# Nanobody replacements against a Rhizoctonia solani lectin domain

The target is the CCL2-like lectin domain-containing protein from Rhizoctonia solani.

Target sequence: MPELYPSNGTYIIYNRVLSPNGKQLAMTFNGNGQSITATPLNAQDTKQQWVVQRYGPGRTGGSVYEIKPVENRNLEAGGSNNGTIVTIPVGSYVFSIYQHDTGYLIKNGDRRYPWALSPAAGGSSVIASSDSADEKQRWWFQPV

Starting nanobody, numbered sequentially rather than by an antibody scheme: EVQLVESGGGLVQAGGSLRLSCVASGITIENEKLAWYRQPPGNERDWVATINDKRTIYADSVKGRFTVSRDNAKNTLYLQMNSLEPEDTATYYCWDNKSEIWGQGTLVTVSS

Every structure and every effect on binding described here comes from computation, not from experiment.

## Step 1: I57L

I57L, in CDR2, is predicted to destabilize the complex. The original isoleucine rests against the target loop of G91, S92, Y93 and V94. The leucine variant cannot be placed reliably, so contacts offer no explanation. The starting design remains the baseline.

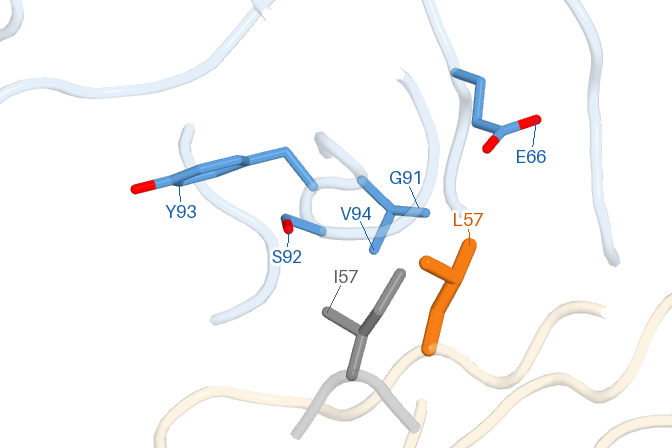
I57L beside target G91 to V94, with the old side chain gray, the new one orange and target residues blue. The close-ups each come from a single predicted structure, whose polar contacts are dashed; some don't hold up in repeat predictions, and the text doesn't count them.

## Step 2: R55T/N97F

The R55T/N97F variant is predicted to bind more weakly and is dropped. In the baseline, CDR2 residue R55 touches target G91 and hydrogen-bonds to S92, while CDR3 residue N97 lies against target Y55. The variant's pose is uncertain, and neither replacement can be blamed alone.

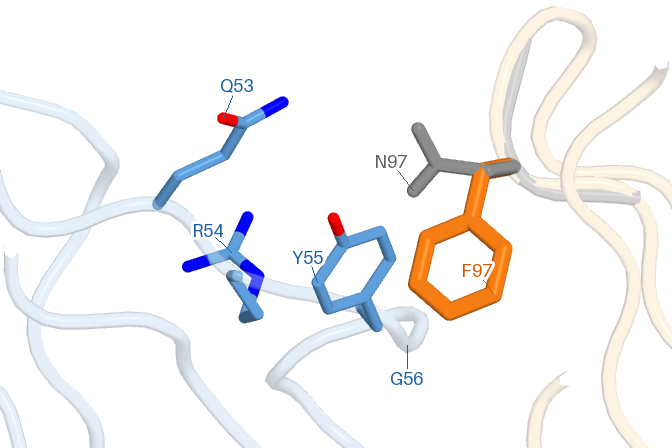
N97F, laid onto the earlier design's pose, near target Q53, R54, Y55 and G56.

## Step 3: T50I

T50I is predicted to stabilize the complex greatly and becomes the baseline. This CDR2 threonine only grazes target V64, whereas isoleucine packs against both V64 and Y55, probably burying a hydrophobic patch better. Binder D46 also gains a salt bridge to target R111, and binder W47 a hydrogen bond to the target G109 backbone, although hydrogen bonds to target Y55 and D110 are lost elsewhere.

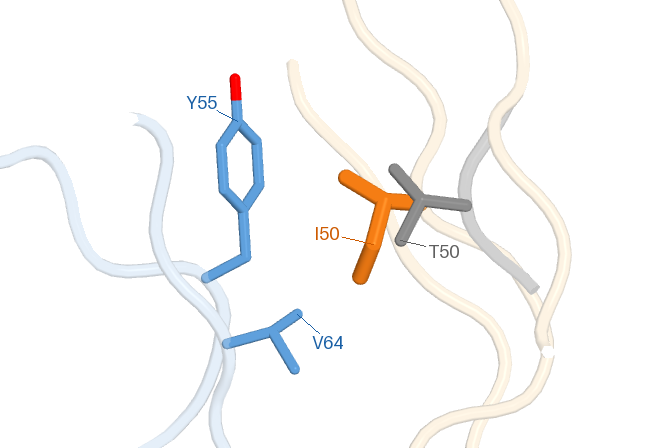
T50I beside target Y55 and V64.

## Step 4: I57V

With I57V, the nanobody is predicted to bind more weakly, so isoleucine stays. Of the target stretch from G91 to V94, the shorter valine reaches only S92. The reduced coverage may outweigh a new contact between binder N52 and target Y55.

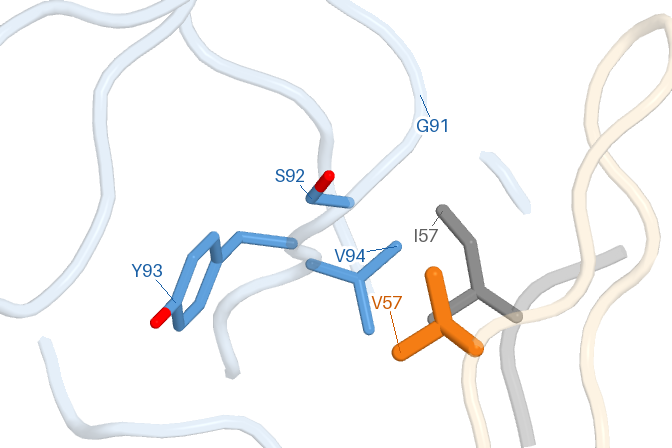
I57V against target G91, S92, Y93 and V94.

## Step 5: N52K/R55K

The CDR2 pair N52K/R55K is predicted to stabilize the complex and is carried forward. Binder N52 hardly reaches the target, but K52 forms salt bridges with target E66 and E76, lies against Y55 and hydrogen-bonds to the Y93 backbone. Binder K55 keeps the arginine's contact with target G91. Charge pairing is a plausible source of the gain, though the replacements are not tested separately.

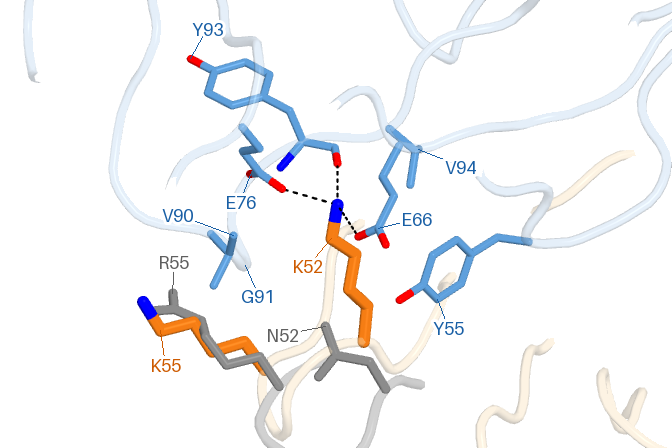
N52K/R55K with target Y55, E66, E76, G91 and Y93.

## Step 6: N97Y

N97Y is predicted to destabilize the complex and is not kept. The asparagine's hydrogen bond to the target Y55 backbone gives way to bonds with target Q53 and the R54 backbone, plus packing against R54 and Y55. However, binder I50 loses target V64, suggesting that the bulky ring disturbs the fit nearby.

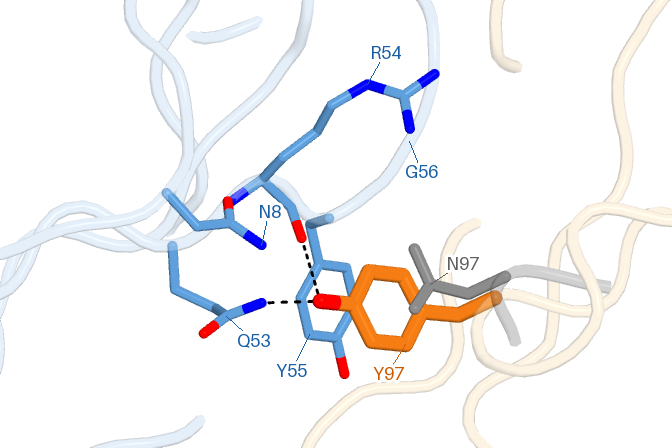
N97Y beside target Q53, R54 and Y55.

## Step 7: K52R/I57L/E100D

Weaker binding is predicted for K52R/I57L/E100D, and the baseline stands. Binder R52 preserves the salt bridges but moves its hydrogen bond from the backbone of target Y93 to that of G91. Binder L57 loses target G91, and in CDR3 the shorter D100 gives up the salt bridge to target R54. Any of these could contribute.

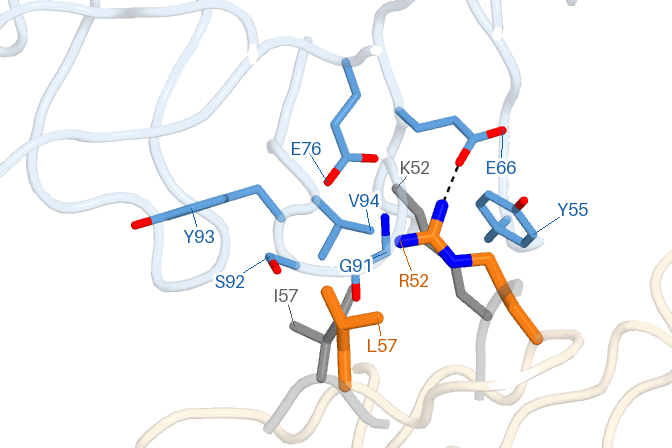
K52R and I57L with target E66, E76 and G91 to V94.

## Step 8: I50Y

The I50Y variant is predicted to bind far more weakly and is discarded. Isoleucine nestles among target Y55, V64 and V94, while tyrosine only brushes E66 and V94. Binder K52 also loses target Y55, and binder W47 its hydrogen bond to target G109. The ring is probably too large for this patch.

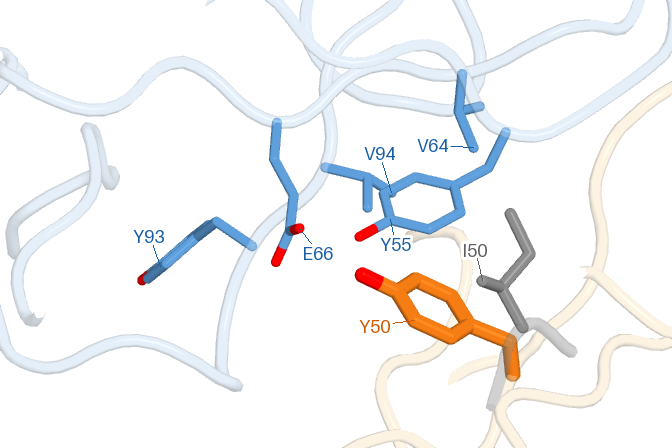
I50Y among target Y55, V64, E66 and V94.

## Step 9: K33R

K33R, in CDR1, leaves predicted binding essentially unchanged, and the baseline keeps lysine. Both long, positive side chains lean on target Y55, and arginine adds no new contact.

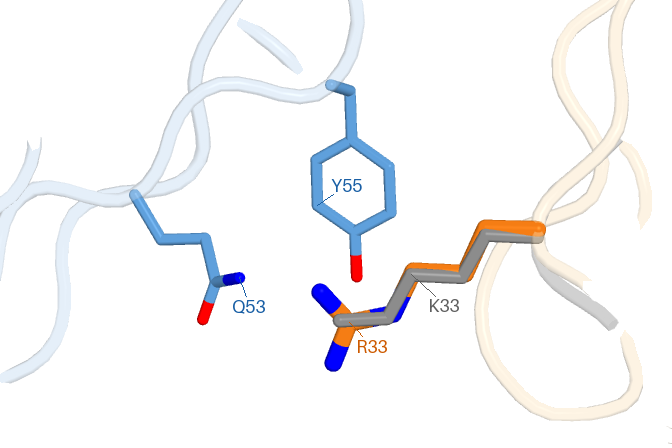
K33R near target Q53 and Y55.

## Step 10: K52E

The charge reversal K52E is predicted to destabilize the complex and is set aside. The salt bridges to target E66 and E76 disappear, leaving a negative charge close to E66. Glutamate pairs with target K68 and hydrogen-bonds to Y55, but these apparently do not compensate.

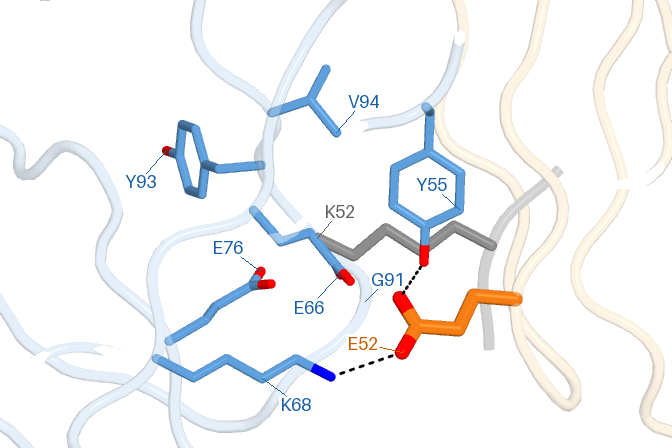
K52E with target Y55, E66, K68 and E76.

## Step 11: K33R/I57T

Carrying K33R/I57T, the nanobody is predicted to bind more weakly, so neither is retained. Binder R33 gains a hydrogen bond to target Y55 and a salt bridge to E66, though it approaches the positive K68. Threonine touches only target S92, bonding to its backbone. Since K33R alone is neutral on this baseline, lost packing at binder position 57 is the likelier cause.

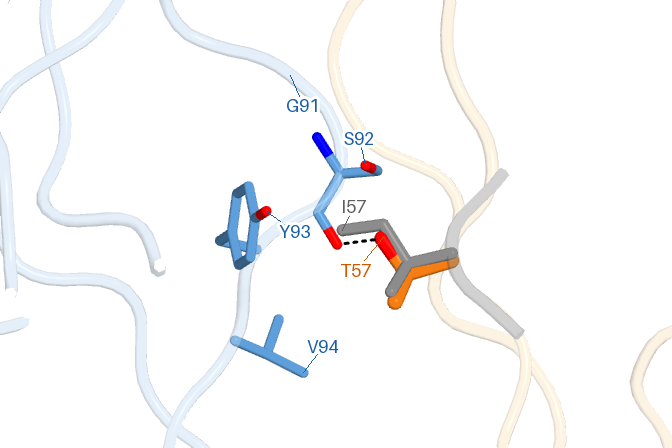
I57T beside target G91 to V94.

## Step 12: I57S

I57S is predicted to destabilize the complex severely and is dropped. No dependable pose emerges, so the new contacts are unknown. A small, polar serine would presumably cover little of the target loop that isoleucine spans.

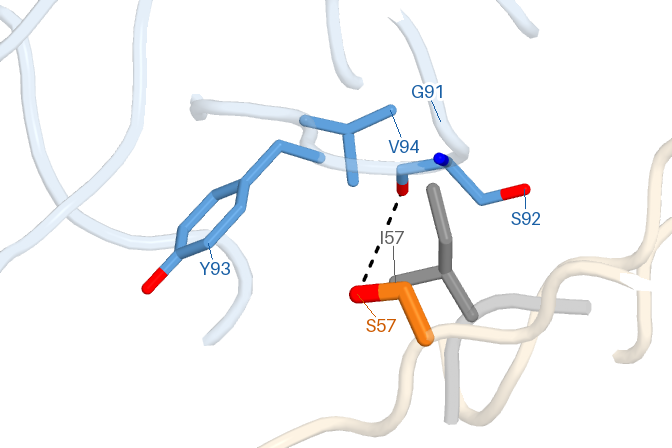
I57S near target G91, S92, Y93 and V94.

## Step 13: K52Q

For K52Q, the prediction is weaker binding, and lysine stays. Neutral glutamine merely skims target Y55, E66 and G91, without the salt bridges or the bond to the Y93 backbone. Together with K52E, this suggests that the site rewards a positive charge.

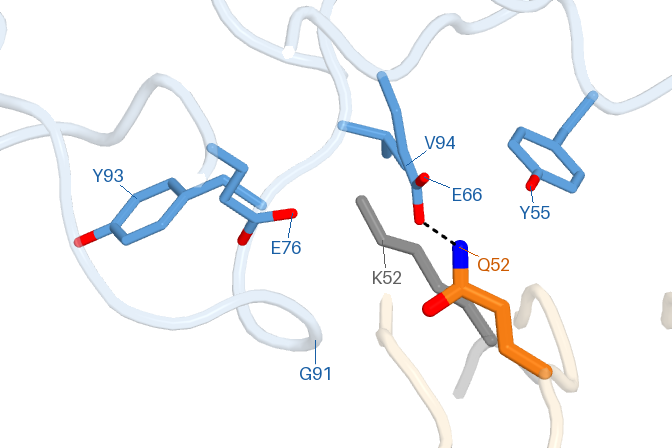
K52Q with target Y55, E66, E76 and Y93.

## Step 14: K52Y/I57F

The K52Y/I57F variant is predicted to bind much more weakly and is not carried forward. Binder Y52 keeps only the contact with target Y55. Binder F57 still spans target G91 to V94, but binder I50 loses target V64. Lost charge pairing and added bulk may both matter.

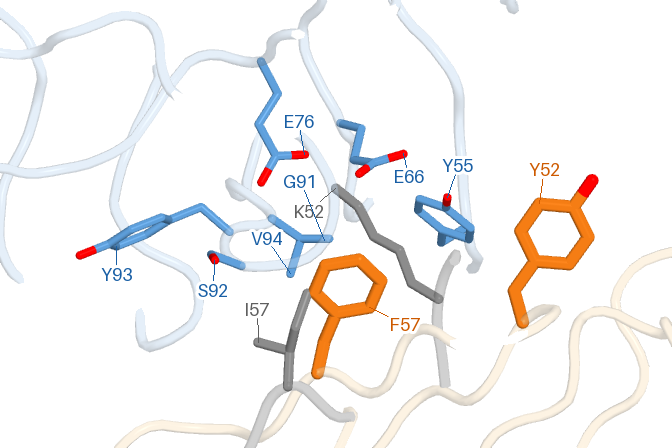
K52Y/I57F beside target Y55, E66, E76 and G91 to V94.

## Step 15: N97V

N97V is predicted to stabilize the complex and joins the baseline. Valine trades a hydrogen bond with the target Y55 backbone for packing against that residue. A compact nonpolar group seems to fit here better than tyrosine does. Binder K33 and E44 also gain hydrogen bonds to target Y55 and T60, respectively, although K33 now nears the like-charged target K68.

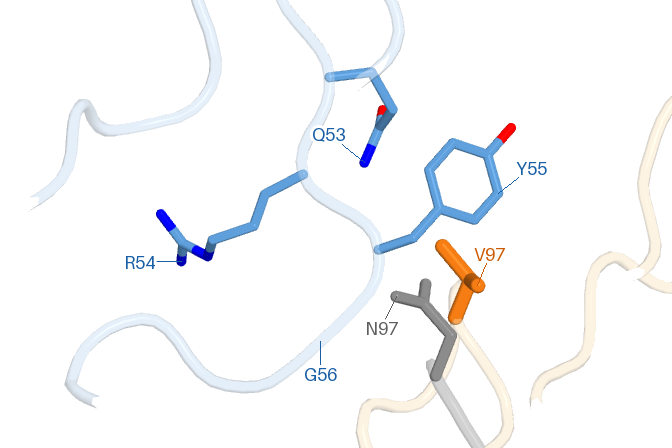
N97V beside target Q53, R54, Y55 and G56.

## Step 16: D53Q/V97A

A large destabilization is predicted for D53Q/V97A, so the baseline holds. In CDR2, glutamine removes a negative charge near target E66 and E76 but loses most of the aspartate's contact with V90 and G91. Alanine scarcely reaches target Y55, which also loses hydrogen bonds from binder K33 and Y37. The lost contacts probably outweigh any relief of repulsion, though each replacement's share is unknown.

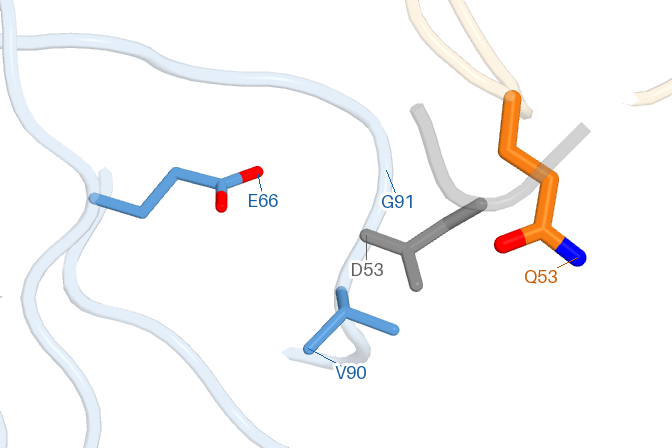
D53Q near target E66, V90 and G91.

## Step 17: I57V

On the current baseline, I57V is predicted to leave binding about the same and is not adopted. Valine holds target S92 and Y93 but releases G91 and V94. Binder K52 picks up target G91 and the Y93 backbone, which may explain why the penalty of step 4 is absent.

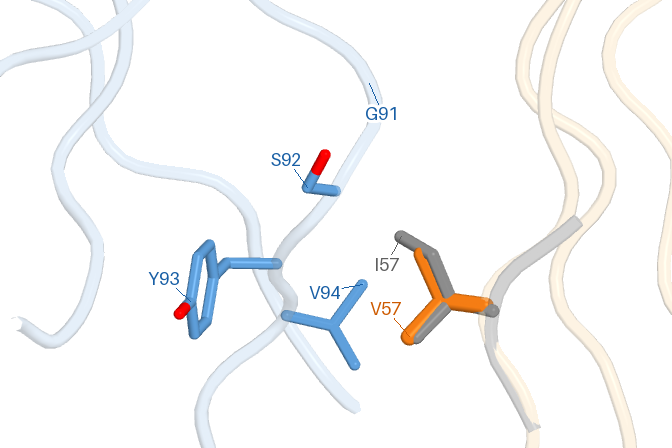
I57V alongside target G91 to V94.

## Step 18: K33R/D53T/I57V

The K33R/D53T/I57V variant is predicted to bind more tightly and becomes the baseline. Binder R33 still leans on target Y55, shifts its hydrogen bond to target Q53 and avoids K68. Binder T53 makes no lasting contact but removes the negative charge near target E66 and E76. Binder V57 covers target S92, Y93 and V94, and framework residues E44 and D46 now touch target R59. Reduced repulsion with packing largely preserved is a reasonable reading, but no single replacement can take the credit.

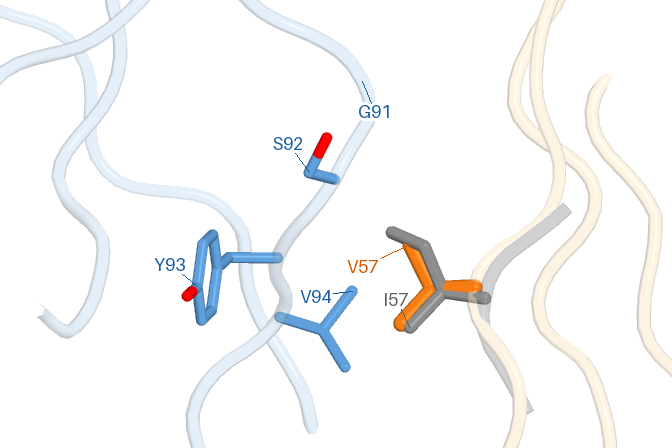
I57V with target G91, S92, Y93 and V94.

## The final design and what the predictions favor

The best design carries K33R/T50I/N52K/D53T/R55K/I57V/N97V and is predicted to bind far more tightly than the start, with a confidently modelled interface.

Final sequence: EVQLVESGGGLVQAGGSLRLSCVASGITIENERLAWYRQPPGNERDWVAIIKTKKTVYADSVKGRFTVSRDNAKNTLYLQMNSLEPEDTATYYCWDVKSEIWGQGTLVTVSS

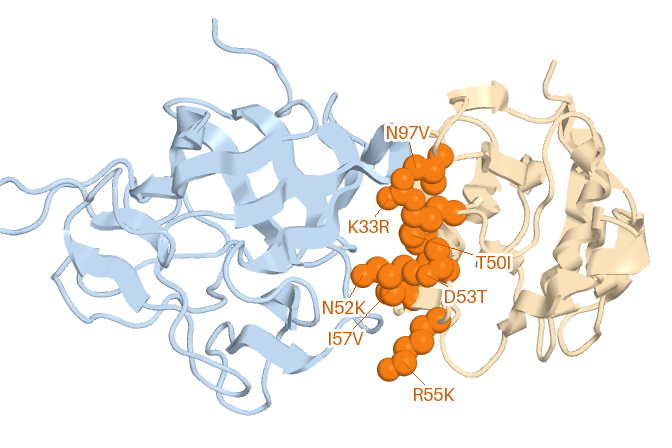
The whole final complex, with the target pale blue, the binder pale orange and side chains that differ from the start as orange spheres.

The predictions favor a binder that surrounds target Y55 with moderately sized nonpolar groups: isoleucine at binder position 50 and valine at 97, supported by lysine or arginine at 33. They also favor lysine at 52, facing target E66 and E76. Binder position 57 does best with a beta-branched hydrophobic residue against the target's G91 to V94 loop, either isoleucine or, in suitable surroundings, valine.

The framework supplies much of the remaining modelled interface. Binder W47 lies on target V64, V94 and G109, binder Y37 and W102 meet target P57, and binder D46 pairs with target R111. In CDR3, W95 covers target G56 and P57, and binder E100 pairs with target R54.

On the binder, the predictions disfavor tyrosine at 50 or 97, glutamate or glutamine at 52, and leucine or small polar residues at 57. Alanine at 97 and a negative charge at 53 may also be worth avoiding, though that evidence comes only from combined replacements.